Q: The starting design is an antibody Fv against the PpiC domain of the chaperone SurA from Pseudoalteromonas atlantica.

Target: VAELKSRHILIKPSVILSDEKAEKMLTEFRKELLAGEADFAELAKEHSADPGSALRGGDLGWADPNVYVPAFRDTLQSLEVGEISQPVRSTHGWHLMQLMD

Starting design: VH: QVQLQQSGPRLVRPSQTLSLTCAISGDSVNNPEYTWSWIRQSPSRGLEWLGRTYYFRQWVNDYAVSVKSRITVNPDTSRNQFTLQLNSVTPEDTALYYCARSPVGFLANPNPPFEYWGQGTLVTVSS VL: QSALTQPASVSGSPGQSITISCTGTSSDVGGYYYVNWYQQHPDKAPKVLLYENSKRASGVSSRFSGSKSGNTASLTISGLQAEDQADYHCSSSADSTTVVFGGGTKLTVL

Here is the predicted structure of the unmutated complex.
């Protein structure tokens, strides 16, 4: 099984942050990233709810994609290197992910 | 090197609050790379994770469902320690209580191990 | 959240190999969460033996190995020695916020 190098930004819905608003936040981040107006690592450090990666700019390192929950794994495996995904829902919340290698 | 030193009373009466303290040396309780847990052990149930505290932009707590209504885990940065409070105890709460440190986990590191453990405190709940 | 299933006891003679199982579900052991193993001698706190299913903690002999297949993780001890007599615990998780342990296995070296 080949390992993939990736990073992500997680937004968790809550009683004060709806599912729809979480998705919209990531949609706006994606727009800014594609326009070159934001930095993925800085957005992750500032906004990501994933304590295991946020302080490292969202970096998940090299990992067998099968260690991830299905929605995340399937999306990651569908990306081309360098591609930033659309927002994707998992049991953890909403993700914006990028395949790095 | 990291050491965890526990303290607290060894006998608690039913319906009262069990309180234990875990003092940390060699690391800081607010170090965002780690979480700080309480785990107990009894002959009938083995090891049982109770809950944890950790600092990620703000203090975060996670608690086992079985004790969520009765448990609080509090950090104290000024004394570099964290505490367990378990309310309304019964004889079923009699156990050997441990504190432990674990790396922060999630997608990148699902279920990291408990690397350092305190010495254990046997707490008896009886009248 | 159910404890993971381990045999209550296993035994072996010095020099033999033994295996301790840890059975969960497709949500925990069989899924996305790493299994860890802890060794606990009498009157001592547990210490990490294996993590990330099979990686040895610092100072742990290569006689200890781990694997998982389906919903079962396994700890194998080869070349059994008297000091291996201890309790062994596995742990996993079913979600990102909780930890579940197995019931524990007492290993006796005869």
């Amino acid at each position: 099984v080949a390992e993939l190098k990736s990073r992500h930004i997680l937004i968790k819905p809550s009683v004060i942050l709806s599912d729809e608003k979480a998705e919209k936040m990531l949609t706006e981040f994606r727009k800014e990233l594609l326009a070159g107006e934001a930095d993925f690592a800085e957005l992750a450090k500032e906004h990501s709810a994933d304590p295991g990666s946020a302080l490292r700019g969202g970096d998940l390192g090299w990992a067998d994609p099968n260690v991830y929950v299905p929605a995340f794994r399937d999306t990651l495996q569908s990306l081309e290197v360098g591609e930033i995904s659309q927002p994707v829902r998992s049991t953890h919340g909403w993700h914006l992910m990028q395949l790095m290698d | 090197q990291v050491q965890l030193q526990q303290s607290g009373p060894r006998l608690v009466r039913p319906s009262q609050t069990l309180s234990l303290t875990c003092a940390i040396s060699g690391d800081s309780v607010n170090n965002p790379e780690y979480t700080w847990s309480w785990i107990r052990q009894s002959p009938s149930r083995g090891l049982e994770w109770l809950g944890r505290t950790y600092y990620f932009r703000q203090w975060v707590n996670d608690y086992a469902v079985s004790v969520k209504s009765r448990i609080t885990v509090n950090p104290d940065t000024s004394r570099n320690q964290f505490t367990l409070q378990l309310n309304s105890v019964t004889p079923e709460d009699t156990a050997l209580y441990y504190c432990a440190r674990s790396p922060v986990g999630f997608l990148a590191n699902p279920n990291p191990p408990f690397e350092y453990w305190g010495q254990g405190t046997l707490v008896t709940v009886s009248s | 959240q159910s404890a993971l299933t381990q045999p209550a006891s296993v035994s072996g003679s010095p020099g033999q190999s033994i295996t301790i199982s840890c059975t969960g579900t497709s949500s925990d052991v069989g899924g996305y969460y790493y299994v860890n193993w802890y060794q606990q001698h009498p009157d001592k706190a547990p210490k990490v033996l294996l993590y990330e299913n099979s990686k040895r903690a610092s100072g742990v002999s290569s006689r200890f190995s781990g694997s998982k297949s389906g919903n079962t993780a396994s700890l194998t001890i080869s070349g059994l020695q008297a000091e291996d007599q201890a309790d062994y615990h596995c742990s996993s998780s079913a979600d990102s916020t909780t930890v579940v342990f197995g019931g524990g296995t007492k290993l006796t070296v005869l």

How does it sit?

A: The structures and binding outcomes here all come from prediction, not measurement. Numbering runs sequentially along each chain. In CDR-H3, heavy-chain L107 rests among target H8, Y68, F72 and H92. Heavy-chain Y54, F56 and V104 gather around target P51, while heavy-chain R57 reaches the end of a target helix. Light-chain Y32 lies along target V67 to P70. This design is the current lead until a variant beats it.

Q: True or false: heavy-chain R57T weakens predicted binding.

A: True, by a wide margin. The arginine hydrogen-bonds to the backbone of target A44, K45 and S48. Threonine is probably too short to do so, and the variant has no reliable pose.

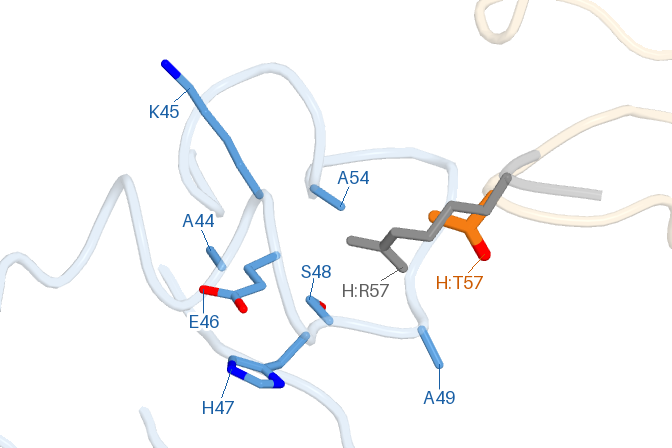
Heavy-chain R57T near target A44, K45 and S48, with the old side chain gray, the new one orange and target residues blue. The close-ups each come from a single predicted structure, whose polar contacts are dashed; some don't hold up in repeat predictions, and the text doesn't count them.

Q: Is binding gained or reduced with heavy-chain R57E?

A: Sharply reduced in the prediction, with no dependable placement. Backbone carbonyls at a helix end suit a positive hydrogen-bond donor, so negatively charged glutamate is likely a poor partner.

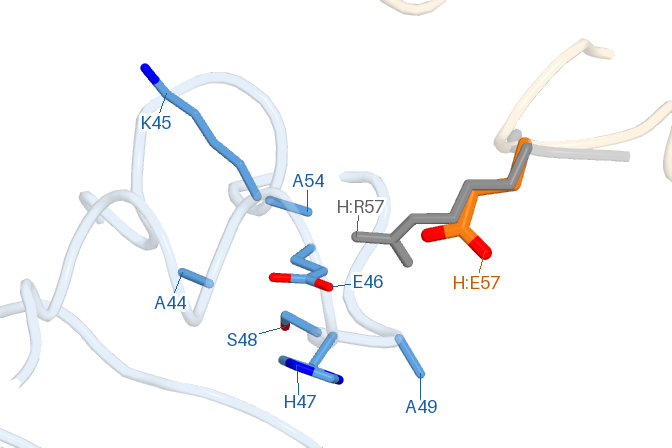
Heavy-chain R57E beside target A44 through A49.

Q: How would heavy-chain V104L+L107D change the interaction?

A: It is expected to weaken greatly, and the pose becomes uncertain. Heavy-chain V104 touches target P51, and heavy-chain L107 occupies an aromatic pocket. Burying aspartate there is plausibly costly, but the substitutions cannot be judged separately.

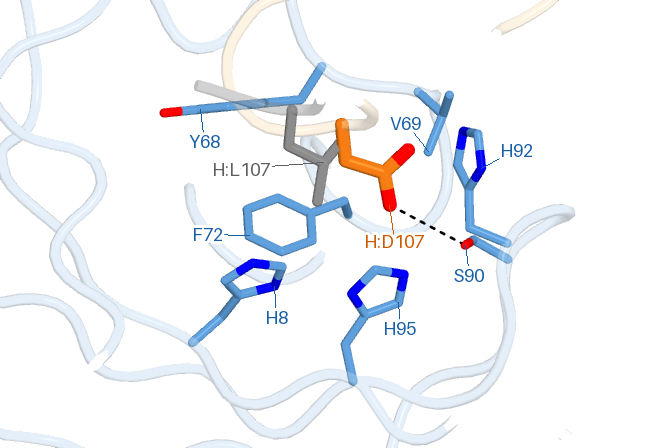
Heavy-chain L107D among target H8, Y68, F72 and H92.

Q: True or false: heavy-chain R57N makes a weaker binder.

A: True, it is predicted to be far weaker and has no convincing pose. Asparagine can donate hydrogen bonds, but presumably lacks the reach and charge that suit arginine to this stretch of target backbone.

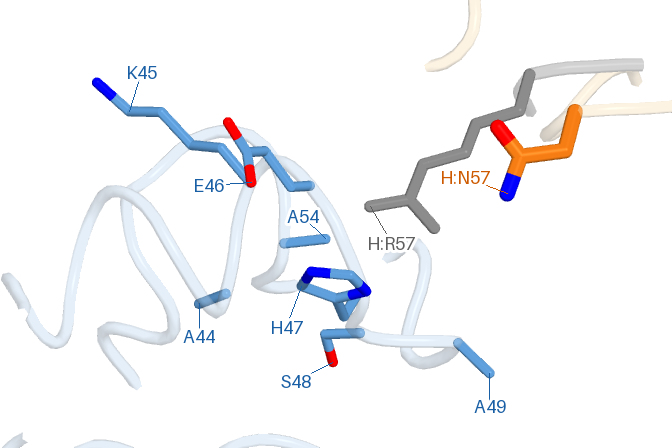
Heavy-chain R57N near target A44, K45 and S48.

Q: Is binding gained or reduced with heavy-chain V104W + light-chain Y32W?

A: Modelled binding is greatly reduced. The valine meets target P51 and the tyrosine covers target V67 to P70. Either tryptophan might crowd its site, though no trustworthy pose emerges to show which.

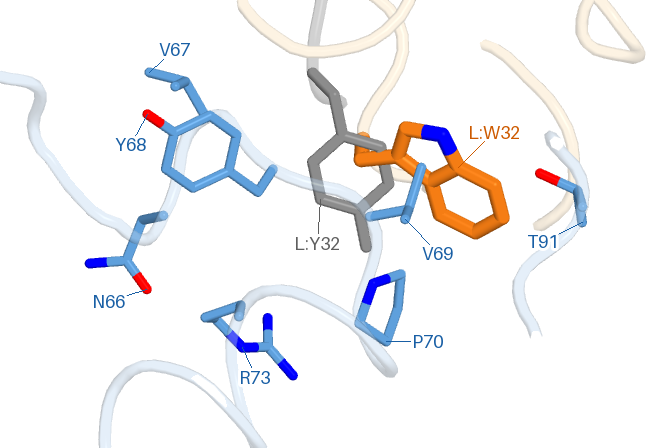
Light-chain Y32W beside target V67 through P70.

Q: How would heavy-chain A108S + light-chain Y34F change the interaction?

A: It is predicted to strengthen it, and this becomes the current lead. The serine keeps alanine's contact with target L60 and adds target Y68. The phenylalanine, lacking a hydroxyl, settles against hydrophobic target V67, which tyrosine only grazes. Heavy-chain L107 also gains target H95. Closer packing may explain the gain, but this variant isolates neither substitution.

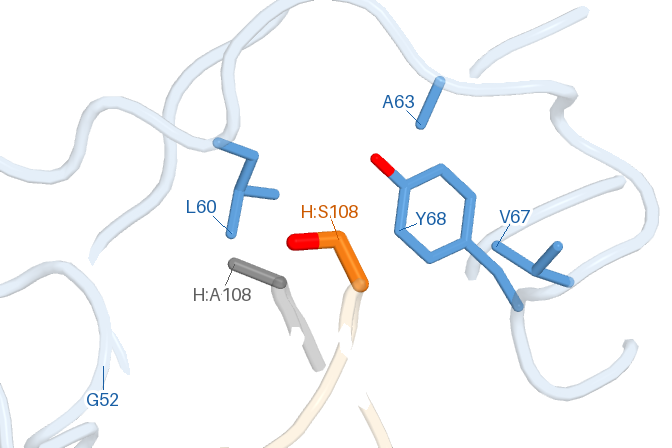
Heavy-chain A108S near target L60 and Y68.

Q: True or false: heavy-chain L107S weakens this new lead.

A: True, predicted binding falls steeply, leaving no reliable pose. The leucine contacts target H8, L60, Y68, F72, H92 and H95. Small, polar serine probably leaves that pocket unfilled.

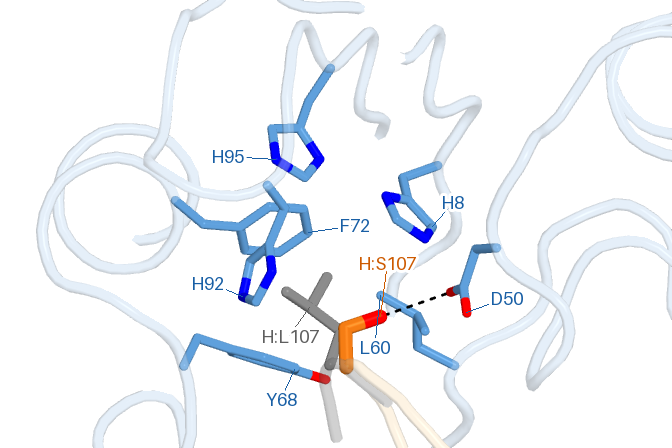
Heavy-chain L107S among target H8, L60, Y68 and F72.

Q: Is binding gained or reduced with heavy-chain R57H?

A: Heavily reduced, by prediction, and the placement is unclear. Histidine is shorter and mostly neutral, so it likely cannot replace arginine's bonds to the target backbone.

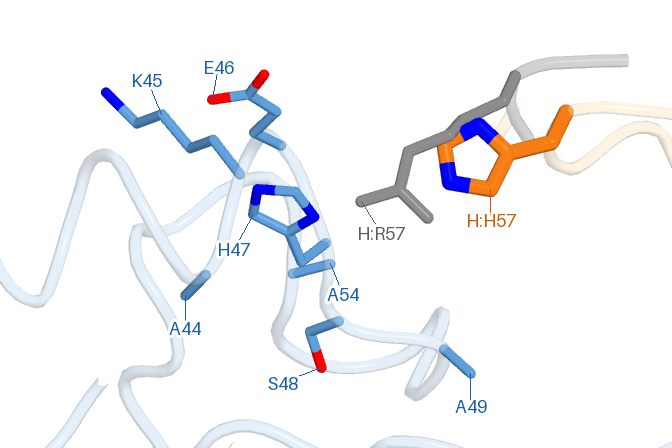
Heavy-chain R57H near target A44, K45 and S48.

Q: How would heavy-chain F56I+R57Y change the interaction?

A: It is expected to weaken severely, with no credible pose. The variant gives up both the ring lying against target A49, D50, P51 and A54 and the hydrogen-bonding arginine. Losing arginine could be enough, so isoleucine's effect is unknown.

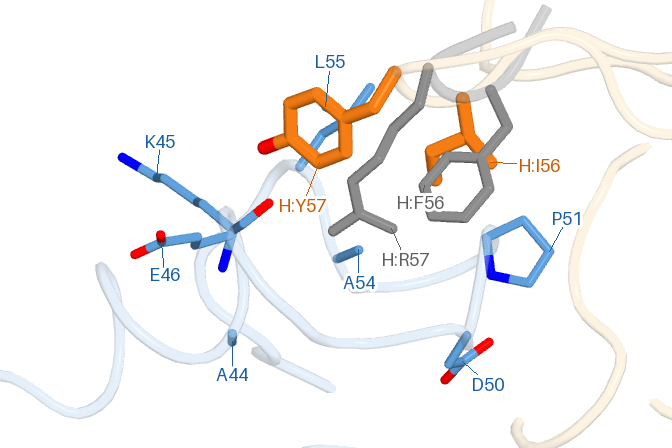
Heavy-chain F56I+R57Y near target A44, K45, P51 and A54.

Q: True or false: heavy-chain R57N, now on the current lead, weakens binding.

A: True, it is again predicted to be far weaker and cannot be placed reliably. The added packing elsewhere apparently cannot make up for arginine's backbone bonds.

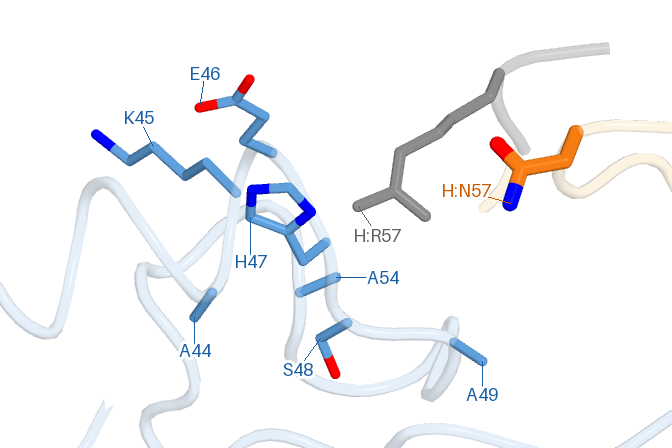
Heavy-chain R57N beside target A44 through A49.

Q: Is binding gained or reduced with heavy-chain V104S+S108V?

A: Computed binding is much reduced. Serine may offer target P51 too little nonpolar surface, or branched valine may fit badly beside target L60 and Y68. With paired substitutions and an uncertain pose, the cause stays open.

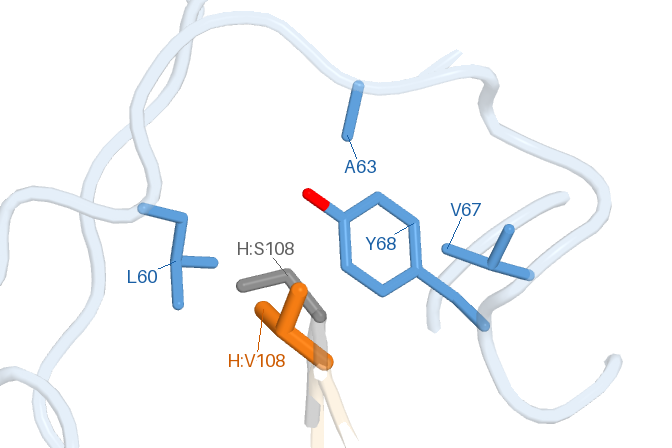
Heavy-chain S108V near target L60 and Y68.

Q: How would heavy-chain S108M + light-chain Y32A change the interaction?

A: It would weaken it, according to the prediction. Methionine leaves target L60, keeps Y68 and reaches F72, H92 and H95. Alanine merely brushes target V67, whereas tyrosine covers target Y68, V69 and P70. Losing that ring may outweigh the new contacts, or methionine may intrude on the pocket holding heavy-chain L107.

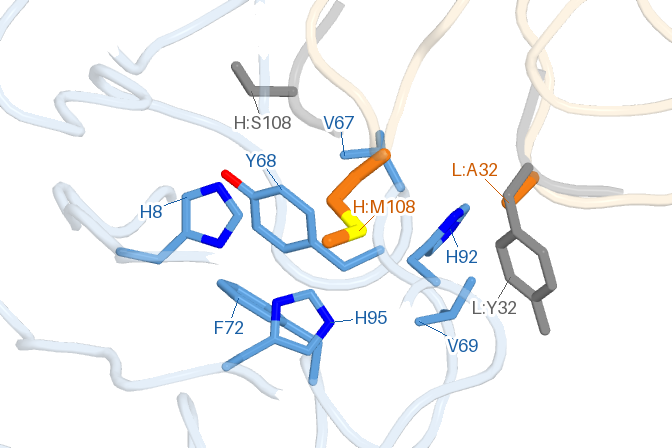
Heavy-chain S108M + light-chain Y32A near target V67, Y68, F72 and H92, with the old binder laid onto the new pose.

Q: True or false: heavy-chain L107F makes a weaker binder.

A: False, it is predicted to be far stronger and becomes the current lead. Phenylalanine keeps leucine's pocket partners and adds packing and a backbone hydrogen bond with target D50. A larger, flat ring probably fills this aromatic pocket better. Nearby, heavy-chain R57 gains a bond to the backbone of target E46, and heavy-chain F106 trades target D50 for K12 and P51.

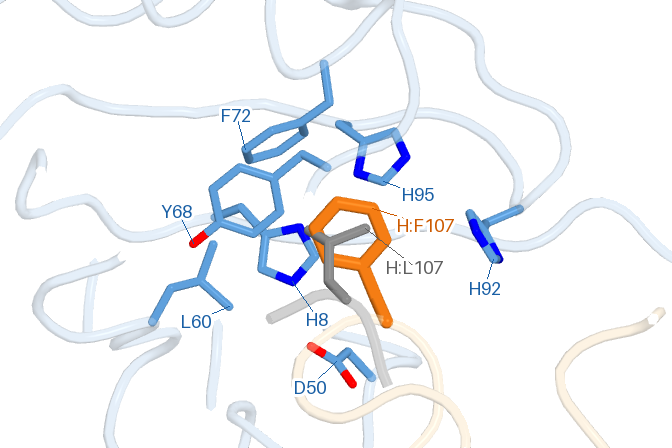
Heavy-chain L107F among target H8, D50, Y68, F72 and H92.

Q: Is binding gained or reduced with heavy-chain F56Y+G105Y?

A: Reduced in the prediction. Heavy-chain Y56 adds a hydrogen bond to the backbone of target S48, and heavy-chain Y105 bonds backbone to backbone with target G52, which glycine only skims. However, heavy-chain Y54 loses target P51, and heavy-chain F106 loses target L10 and K12. The added bulk may disturb more than the new bonds repay.

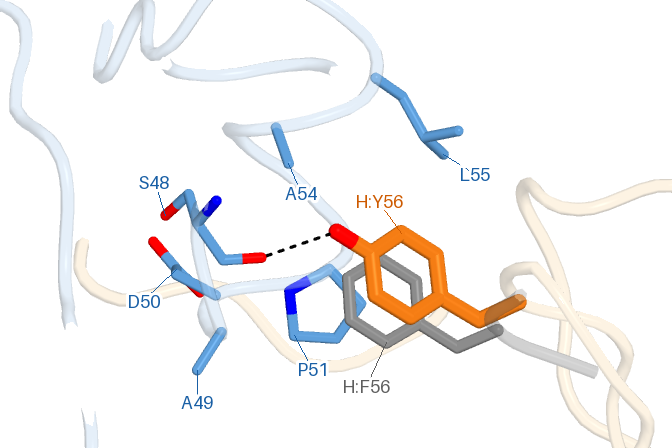
Heavy-chain F56Y near target S48, P51, A54 and L55.

Q: How would heavy-chain F106T change the interaction?

A: It is expected to strengthen it, and this becomes the current lead. Phenylalanine touches target L10, K12, P51 and H92, while threonine sits against target G52 and S53. Heavy-chain G105 now bonds backbone to backbone with target G52, although light-chain S96 loses a hydrogen bond to target H92. The smaller side chain may let the loop settle closer.

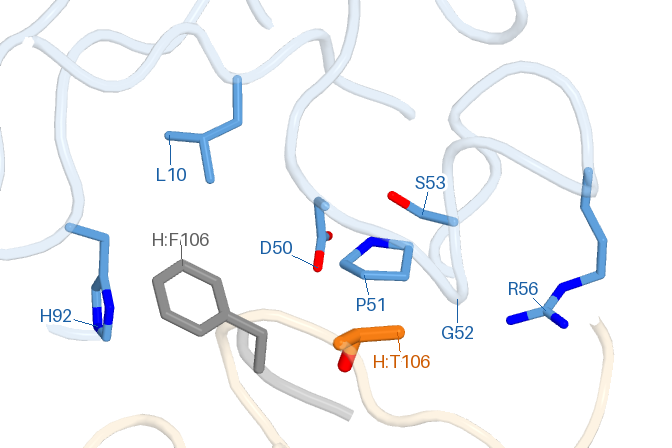
Heavy-chain F106T near target L10, G52, S53 and H92.

Q: True or false: light-chain F34Y weakens binding.

A: False; predicted binding barely shifts, and the current lead keeps phenylalanine. Both rings rest on target V67, so the hydroxyl seems unimportant. This hints that heavy-chain A108S drives the earlier paired gain, although the surrounding loop now differs.

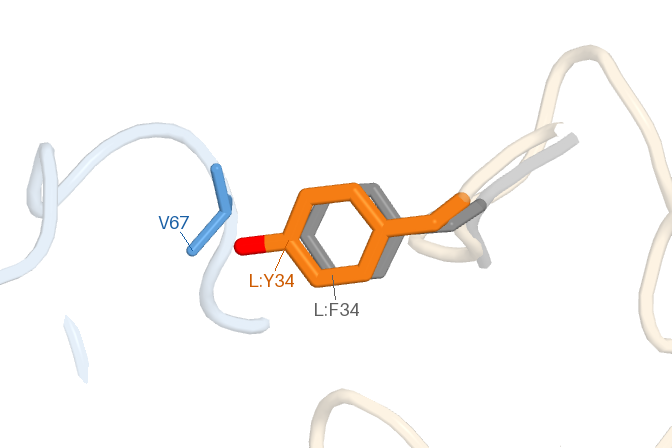
Light-chain F34Y beside target V67.

Q: Is binding gained or reduced with heavy-chain T106G?

A: Greatly reduced, as modelled. Threonine's packing on target G52 and S53 gives way to faint contact with target D50 and G52. Heavy-chain F107, heavy-chain S108 and light-chain F34 lose their packing on target D50, Y68 and V67, respectively. Glycine may leave the loop too flexible to hold its neighbors in place.

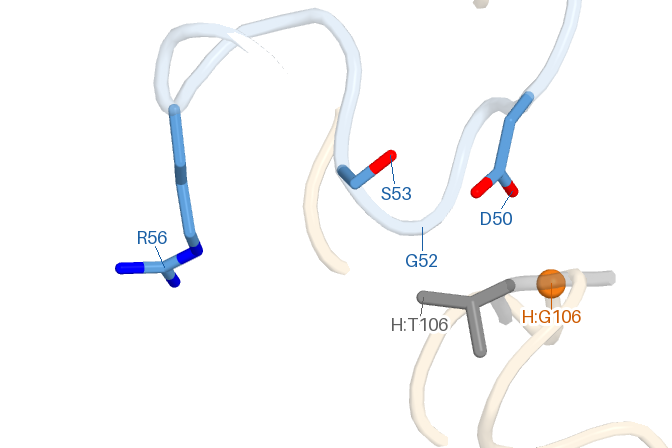
Heavy-chain T106G near target D50, G52 and S53.

Q: Which design is best overall?

A: The one carrying heavy-chain F106T+L107F+A108S and light-chain Y34F. It is predicted to bind far better than the start, with a confidently modelled interface.

Final design: VH: QVQLQQSGPRLVRPSQTLSLTCAISGDSVNNPEYTWSWIRQSPSRGLEWLGRTYYFRQWVNDYAVSVKSRITVNPDTSRNQFTLQLNSVTPEDTALYYCARSPVGTFSNPNPPFEYWGQGTLVTVSS VL: QSALTQPASVSGSPGQSITISCTGTSSDVGGYYFVNWYQQHPDKAPKVLLYENSKRASGVSSRFSGSKSGNTASLTISGLQAEDQADYHCSSSADSTTVVFGGGTKLTVL

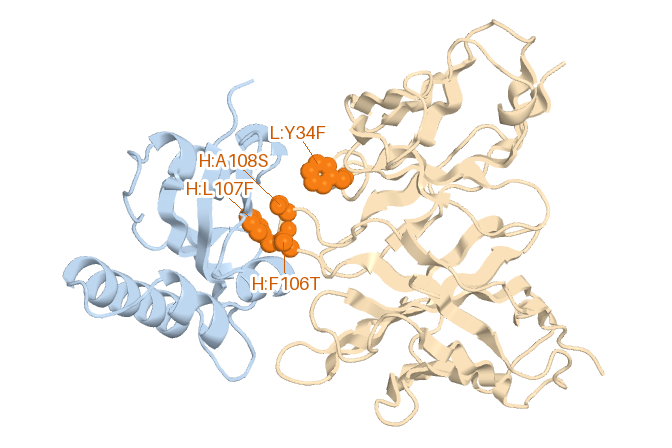
The whole final complex, with the target pale blue, the binder pale orange and side chains that differ from the start as orange spheres.

Q: What does this target want from a binder?

A: The predictions favor two heavy-chain anchors: arginine at 57, bonding to the target backbone between A44 and S48, and phenylalanine at 107, filling the pocket lined by target H8, L60, Y68, F72, H92 and H95. At heavy-chain 106 they favor compact threonine over phenylalanine or glycine, and light-chain 34 accepts phenylalanine or tyrosine.

On the weaker evidence of paired substitutions, they also favor keeping heavy-chain F56 and V104 as nonpolar cover for target P51, small residues at heavy-chain 105 and 108, and light-chain Y32 against target Y68 to P70. They argue against replacing the arginine, putting a small polar or charged side chain in the pocket, or assuming that extra bulk and hydrogen bonds will pay for disturbed packing.